The surface this nanobody covers is a patch of beta strands and adjoining loops on a PilZ domain-containing protein from the Terrabacteria group. Every structure and outcome described here is computed, and none comes from a binding experiment.

Target sequence: MHHPTPAYAVPFTIDRSLAPRRYDLVNVGDEPVDGLTLTHLGNGYCPPLAVRRLEPGRGLSIAVFGADPEDTGVVVVRWRRPDRSEYLWRMSLVGDGRAA

Starting nanobody: QVQLVESGGGLVQAGGSLRLSCAASGFTVSDYSIAWFRRAPGKEREFVAAISGGGGRLFYTDSVKGRFTISRDHAKNTVSLQMNSLRPEDTAVYYCAARSGRGIHEETEYYDYWGQGTRVTVSA

This is the structural model for those sequences.
């Protein structure tokens, strides 16, 4: 598609209410996402996650083992929209704008 | 301290209706994702319906869609499950469960707080 497209907001937030033990990647958009993968970068261990589809409102639970509670790293999220367009985004697990 | 108490269970004939209520204390229900699970005799707890924290998105397992309605009452700090067109296979102990945050999960291990359950029996 070569037409100008509307701006697309990344449809995820990270719920940190149980941090640092668990984080929840939540689809806060209005459409499902497909082929979602999540890869952790940083100290500690987080098994790679993949789901075929994450419906609006659904969460994907993230646990990072053996990391410093204040430095649990970032996640790289890859997904497809219903129109099959593909996206990648990096999100800090800690949040609050403490970029390095 | 966080507490959940279910009520409204009972005996009803097939095709009938019941309204279950989940009263929360120690937290505000809109800050939590609240789900109903049920356990039929000899089976594991299965997901029935949920309302997400914050925006209040609604989720239902396929077998109850169109028959059950989950809702939230902020003034009473309760979550309710209206169950219409009840069937014998809906017979179970129904549990209210809560987790912090807005993500919905269908697996019991993602819920930190549980009520004691209320029994629903649907006779043929």
């Amino acid at each position: 598609m070569h037409h100008p497209t509307p701006a697309y907001a990344v449809p995820f937030t990270i719920d940190r209410s149980l941090a640092p033990r668990r984080y929840d990647l939540v689809n806060v958009g209005d459409e499902p996402v497909d082929g979602l993968t999540l890869t952790h970068l940083g100290n500690g261990y987080c098994p790679p996650l993949a789901v075929r589809r994450l419906e609006p409102g659904r969460g994907l639970s993230i646990a990072v083992f053996g990391a410093d509670p204040e430095d649990t790293g970032v996640v790289v999220v890859r997904w497809r929209r219903p129109d099959r367009s593909e996206y990648l985004w990096r999100m800090s697990l800690v949040g609050d704008g403490r970029a390095a | 301290q966080v507490q959940l108490v279910e009520s409204g269970g009972g005996l009803v004939q097939a095709g009938g209706s019941l309204r279950l209520s989940c009263a929360a204390s120690g937290f505000t229900v809109s800050d939590y994702s609240i789900a109903w699970f049920r356990r039929a005799p000899g089976k594991e707890r299965e997901f029935v319906a949920a309302i997400s924290g914050g925006g209040g998105r609604l989720f239902y397992t396929d077998s109850v869609k169109g028959r059950f309605t989950i809702s939230r009452d902020h003034a009473k700090n309760t979550v309710s499950l209206q169950m219409n067109s009840l069937r014998p296979e809906d017979t179970a102990v129904y549990y209210c469960a809560a987790r912090s945050g807005r993500g919905i999960h269908e697996e019991t291990e993602y819920y930190d707080y549980w009520g004691q359950g209320t029994r629903v029996t649907v006779s043929a």

Numbering runs sequentially along each chain, without an antibody scheme. Each mutant is compared with the parent sequence, meaning the best design so far.

What happens on changing the binder's histidine 105 to threonine? This CDR3 histidine hydrogen-bonds to target Asp24 and rests against Gly59, Leu60 and Ser61. The mutant ranks far worse and has no reliable pose. Threonine is probably too short to span these contacts.

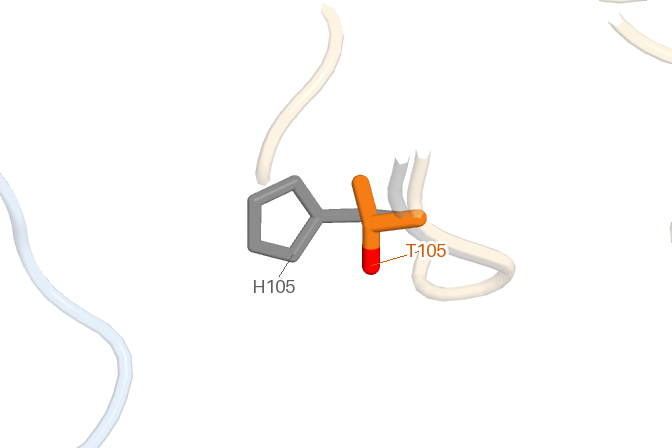
Histidine 105 (gray) to threonine (orange), with the old binder overlaid on the new pose and no target residue (otherwise blue) close enough to draw. Dashes in these pictures mark polar contacts in a single prediction; the text counts only contacts that most of the models share.

CDR3's Glu106 lies against target Arg58 and forms a salt bridge with it. How does glutamate 106 to arginine fare? It is predicted to weaken binding greatly, leaving the docking uncertain, plausibly because two positive charges would now meet.

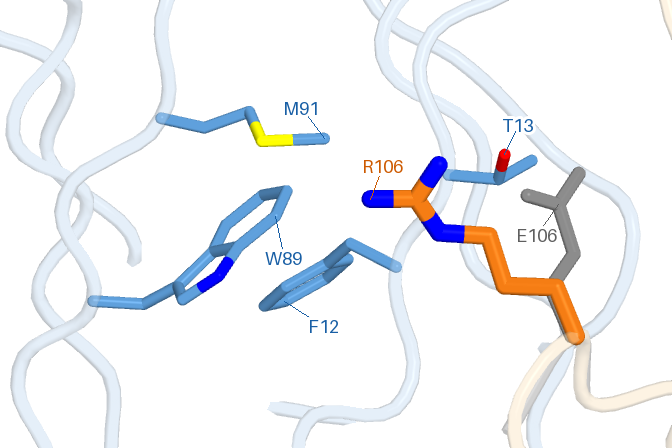
Glutamate 106 to arginine, with the old binder overlaid on the new pose beside target Phe12, Thr13, Trp89 and Met91.

What about phenylalanine 59 to tyrosine in CDR2, together with glycine 103 to leucine in CDR3? Phe59 covers target Pro56, Gly57 and Arg58, while Gly103 only grazes Asp24, Val26, Gly57 and Gly59. The pair ranks far worse and cannot be placed reliably. Crowding is possible, but neither substitution can be singled out.

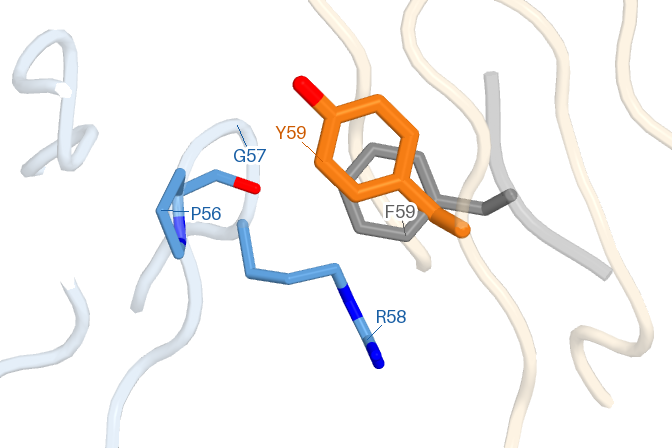
Phenylalanine 59 to tyrosine, with target Pro56, Gly57 and Arg58.

CDR2's Arg57 hydrogen-bonds to the target's Gly29 backbone, pairs with Asp30 and touches Pro56. What does arginine 57 to isoleucine do? A weaker binder is expected, with an unsettled pose. The likely cost is losing a long side chain that can donate a hydrogen bond.

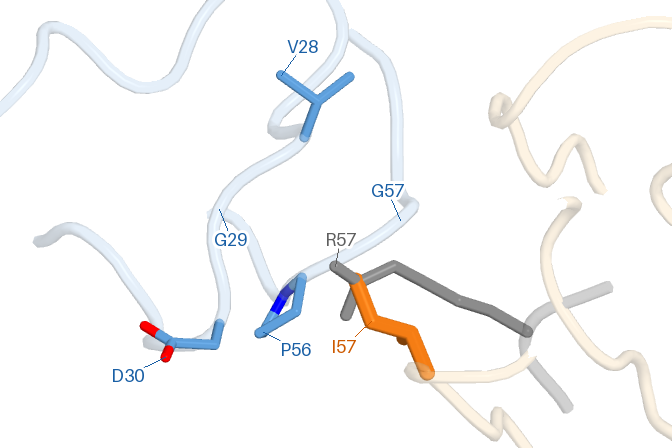
Arginine 57 to isoleucine, near target Gly29, Asp30 and Pro56.

Back at the binder's contact with target Asp24 and Gly59 through Ser61, how does histidine 105 to arginine compare? It ranks far worse, and no dependable complex emerges. Since both shorter and longer replacements fare badly, the site seems to suit histidine's compact polar ring.

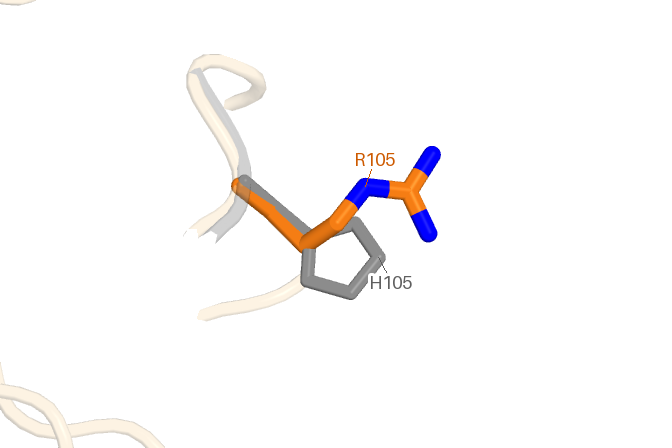
Histidine 105 to arginine, with the old binder overlaid on the new pose and no target residue within drawing distance.

The backbone of CDR3's Ile104 hydrogen-bonds to the backbones of target Gly57 and Gly59. What follows from isoleucine 104 to glutamine? Predicted binding weakens, and the pose becomes doubtful. Beta-branched isoleucine may favor the extended shape that such backbone pairing needs.

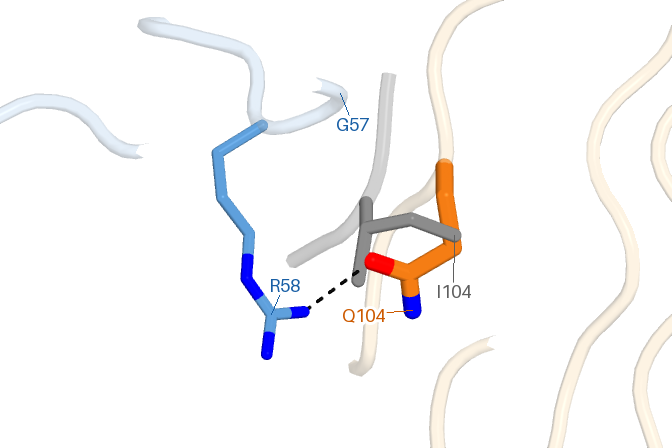
Isoleucine 104 to glutamine, beside target Gly57 and Arg58.

What if the only change is glycine 103 to histidine, where the binder skims target Asp24, Val26, Gly57 and Gly59? This mutant ranks worse, without a trustworthy pose. A side chain here may crowd the target or restrict the loop's shape.

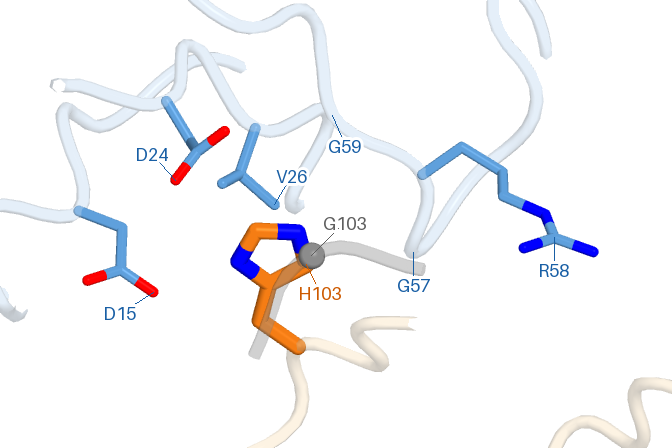
Glycine 103 to histidine, among target Asp24, Val26, Gly57 and Gly59.

CDR3's Tyr110 leans on target Arg22 and Ser61. How is tyrosine 110 to tryptophan received? The mutant is expected to be a weaker binder. Its placement is uncertain, but the double ring may be too bulky here.

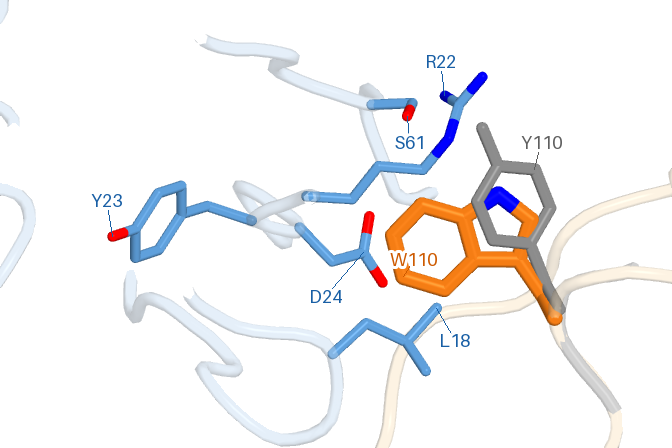
Tyrosine 110 to tryptophan, with the old binder overlaid on the new pose near target Leu18, Arg22 and Ser61.

CDR3's Arg102 uses its backbone to hydrogen-bond with target Asp15. What comes of arginine 102 to leucine? It ranks better and becomes the parent sequence. Leu102 keeps that bond and adds contact with target Val26, a hydrophobic match that probably explains the gain. Elsewhere, target Gly57 now meets binder Arg57 and Ile104, binder Phe59 trades Gly57 for Glu55, and binder Ser100 loses its hydrogen bond to Ser17.

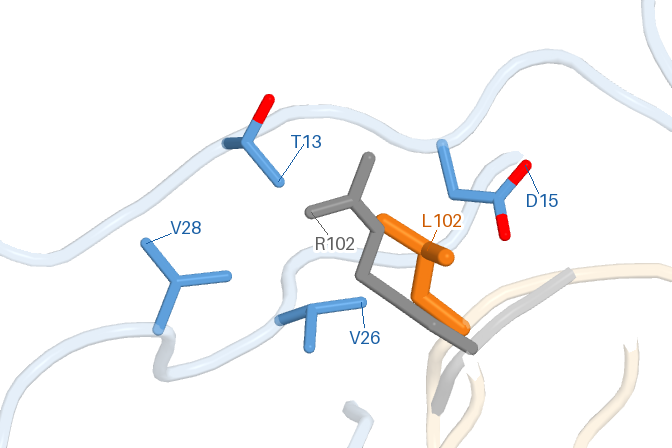
Arginine 102 to leucine, with target Thr13, Asp15, Val26 and Val28.

Binder Arg57 now hydrogen-bonds to the backbones of target Val28 and Gly29, pairs with Asp30 and touches Pro56 and Gly57. Where does arginine 57 to threonine land? It is predicted to weaken binding. Thr57 retains only Pro56 and Gly57, apparently lacking the reach for the polar contacts, and binder His105 loses touch with Leu60 and Ser61.

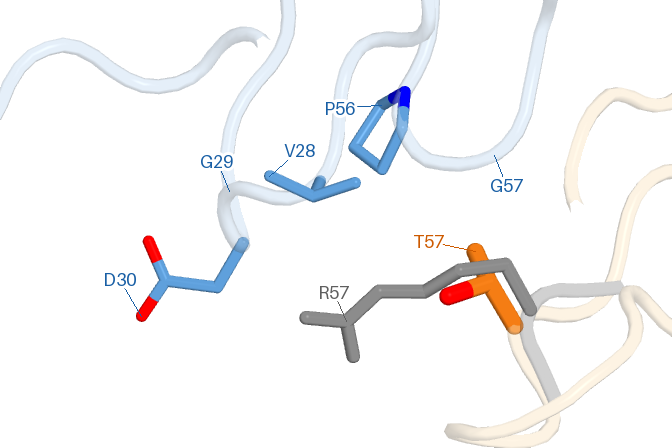
Arginine 57 to threonine, near target Val28, Gly29, Pro56 and Gly57.

With those same contacts at stake, what about arginine 57 to tyrosine? This substitution is predicted to strengthen binding and joins Leu102 in the parent sequence. Tyr57 preserves the hydrogen bonds to the backbone and lies against target Val28, Pro56 and Gly57, although binder His105 slips from Ser61. Reaching that backbone seems to matter more than the lost Asp30 salt bridge.

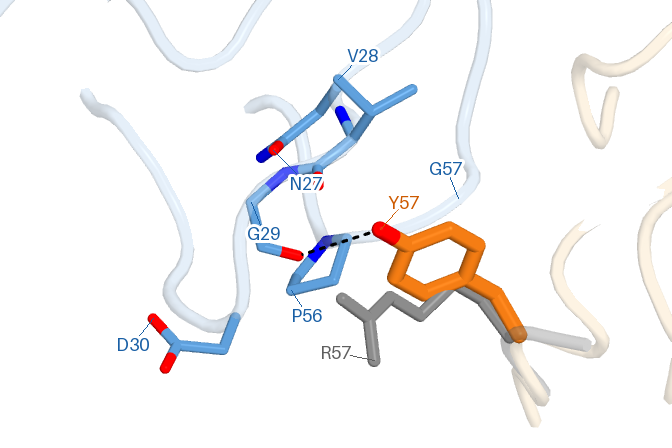
Arginine 57 to tyrosine, with target Val28, Gly29, Asp30 and Pro56.

Binder Tyr57 holds the target's Val28 and Gly29 loop, and binder Tyr110 touches Ser61. What results from tyrosine 57 to isoleucine plus tyrosine 110 to histidine? The mutant ranks far worse, with no convincing pose. Isoleucine cannot supply tyrosine's hydrogen bonds, which may contribute, but histidine's share is unknown.

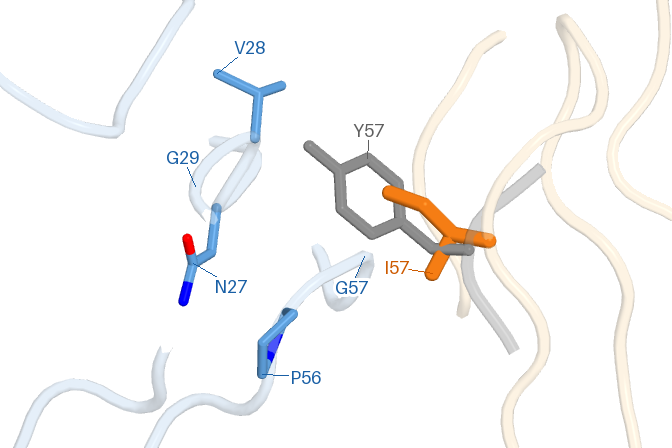
Tyrosine 57 to isoleucine, beside target Val28, Gly29, Pro56 and Gly57.

How does leucine 102 to arginine combine with glutamate 106 to tyrosine? The binder's leucine contacts target Asp15 and Val26, and its glutamate pairs with Arg58. A much weaker binder is expected, and its docking is unreliable. Giving up both a hydrophobic contact and a salt bridge is a plausible cause.

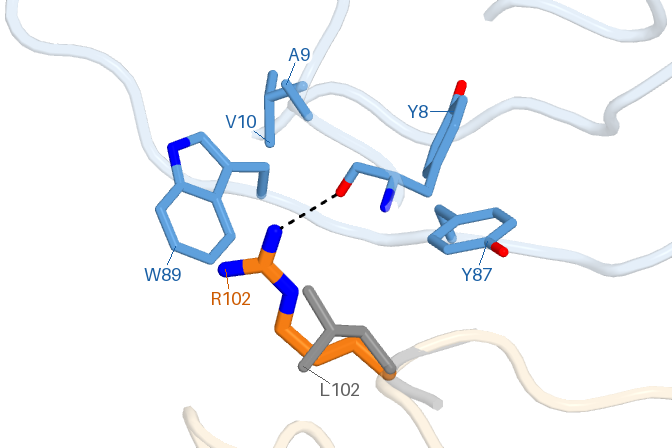
Leucine 102 to arginine, with the old binder overlaid on the new pose near target Tyr8, Val10, Tyr87 and Trp89.

In CDR3, Ser100 just brushes target Leu18, while Tyr110 rests on Ser61. What is the effect of serine 100 to arginine with tyrosine 110 to phenylalanine? The mutant ranks better, and both substitutions enter the parent sequence. Arg100 meets target Ser17, and Phe110 covers Arg22 and Ser61. Binder Leu102 also settles against Asp15, and His105 regains Ser61. The fit looks snugger, though either substitution could be responsible.

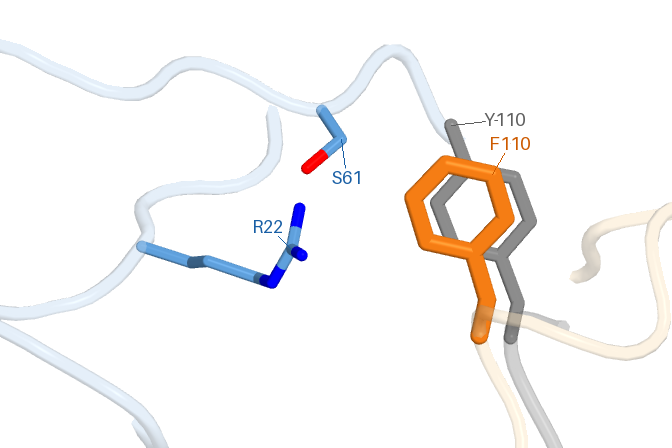
Tyrosine 110 to phenylalanine, with target Arg22 and Ser61.

CDR3's Arg99 forms a salt bridge with target Asp24 near the like-charged Arg22, while Ile104 pairs with the target backbone and touches Gly57 and Arg58. What do arginine 99 to tyrosine and isoleucine 104 to asparagine do together? Predicted binding falls sharply, and the pose is unresolved. The lost salt bridge, disturbed backbone pairing or both could account for it.

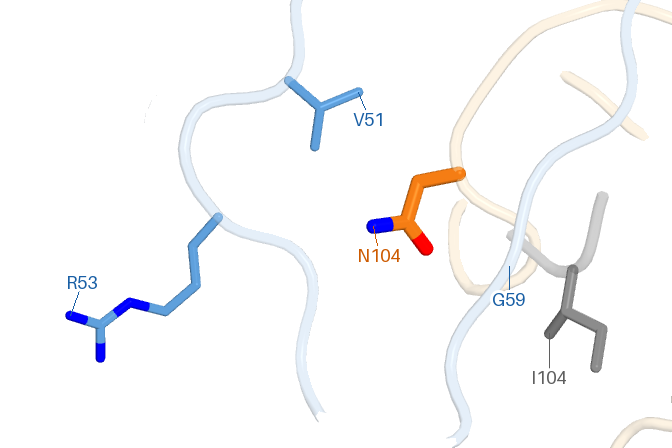
Isoleucine 104 to asparagine, with the old binder overlaid on the new pose beside target Val51, Arg53 and Gly59.

What happens with leucine 102 to isoleucine, where the binder meets target Asp15 and Val26? The ranking is about the same, so the parent sequence keeps leucine. Ile102 makes the same contacts, suggesting that hydrophobic character matters more here than branching.

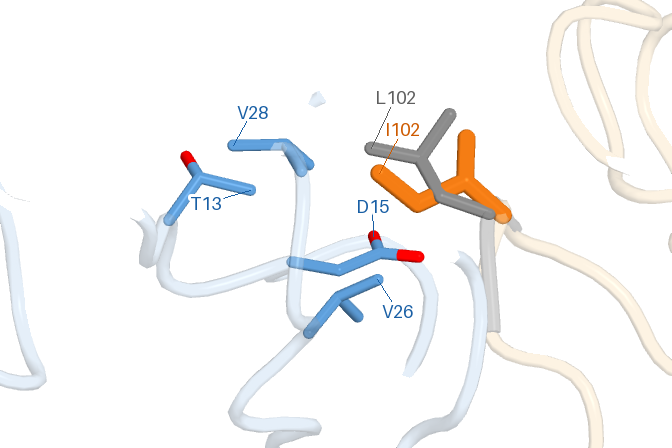
Leucine 102 to isoleucine, with target Thr13, Asp15, Val26 and Val28.

The best design carries arginine 57 to tyrosine, serine 100 to arginine, arginine 102 to leucine and tyrosine 110 to phenylalanine. It ranks far better than the start, and its interface is predicted with confidence.

Final nanobody: QVQLVESGGGLVQAGGSLRLSCAASGFTVSDYSIAWFRRAPGKEREFVAAISGGGGYLFYTDSVKGRFTISRDHAKNTVSLQMNSLRPEDTAVYYCAARRGLGIHEETEFYDYWGQGTRVTVSA

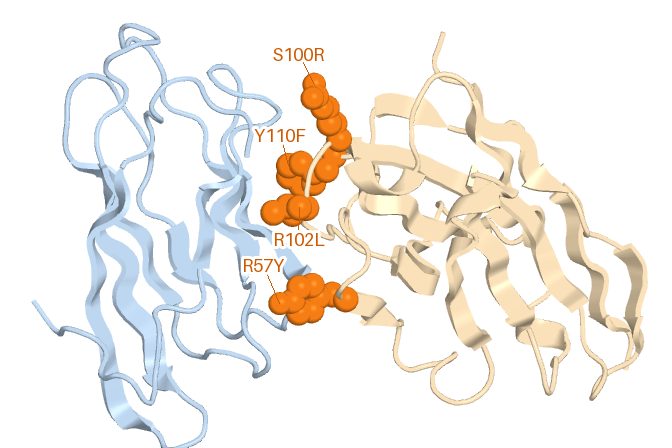
The final complex, with the target pale blue, the binder pale orange and side chains that differ from the start as orange spheres.

Against this target, the predictions favor a CDR3 that pairs its backbone with target Gly57 and Gly59 through Ile104, flanked by small Gly103 and by His105 bonding to Asp24. They favor complementary charges, with binder Glu106 facing Arg58 and binder Arg99 facing Asp24, although Arg99 is never changed alone. Binder position 102 suits leucine or isoleucine against Val26, and position 57 suits tyrosine, which reaches the Val28 and Gly29 backbone. Arg100 and Phe110 are supported only as a pair. The things to avoid in the binder are short, branched side chains at 57, bulk at 103, polar amides at 104, threonine or arginine at 105, a reversed charge at 106 and tryptophan at 110.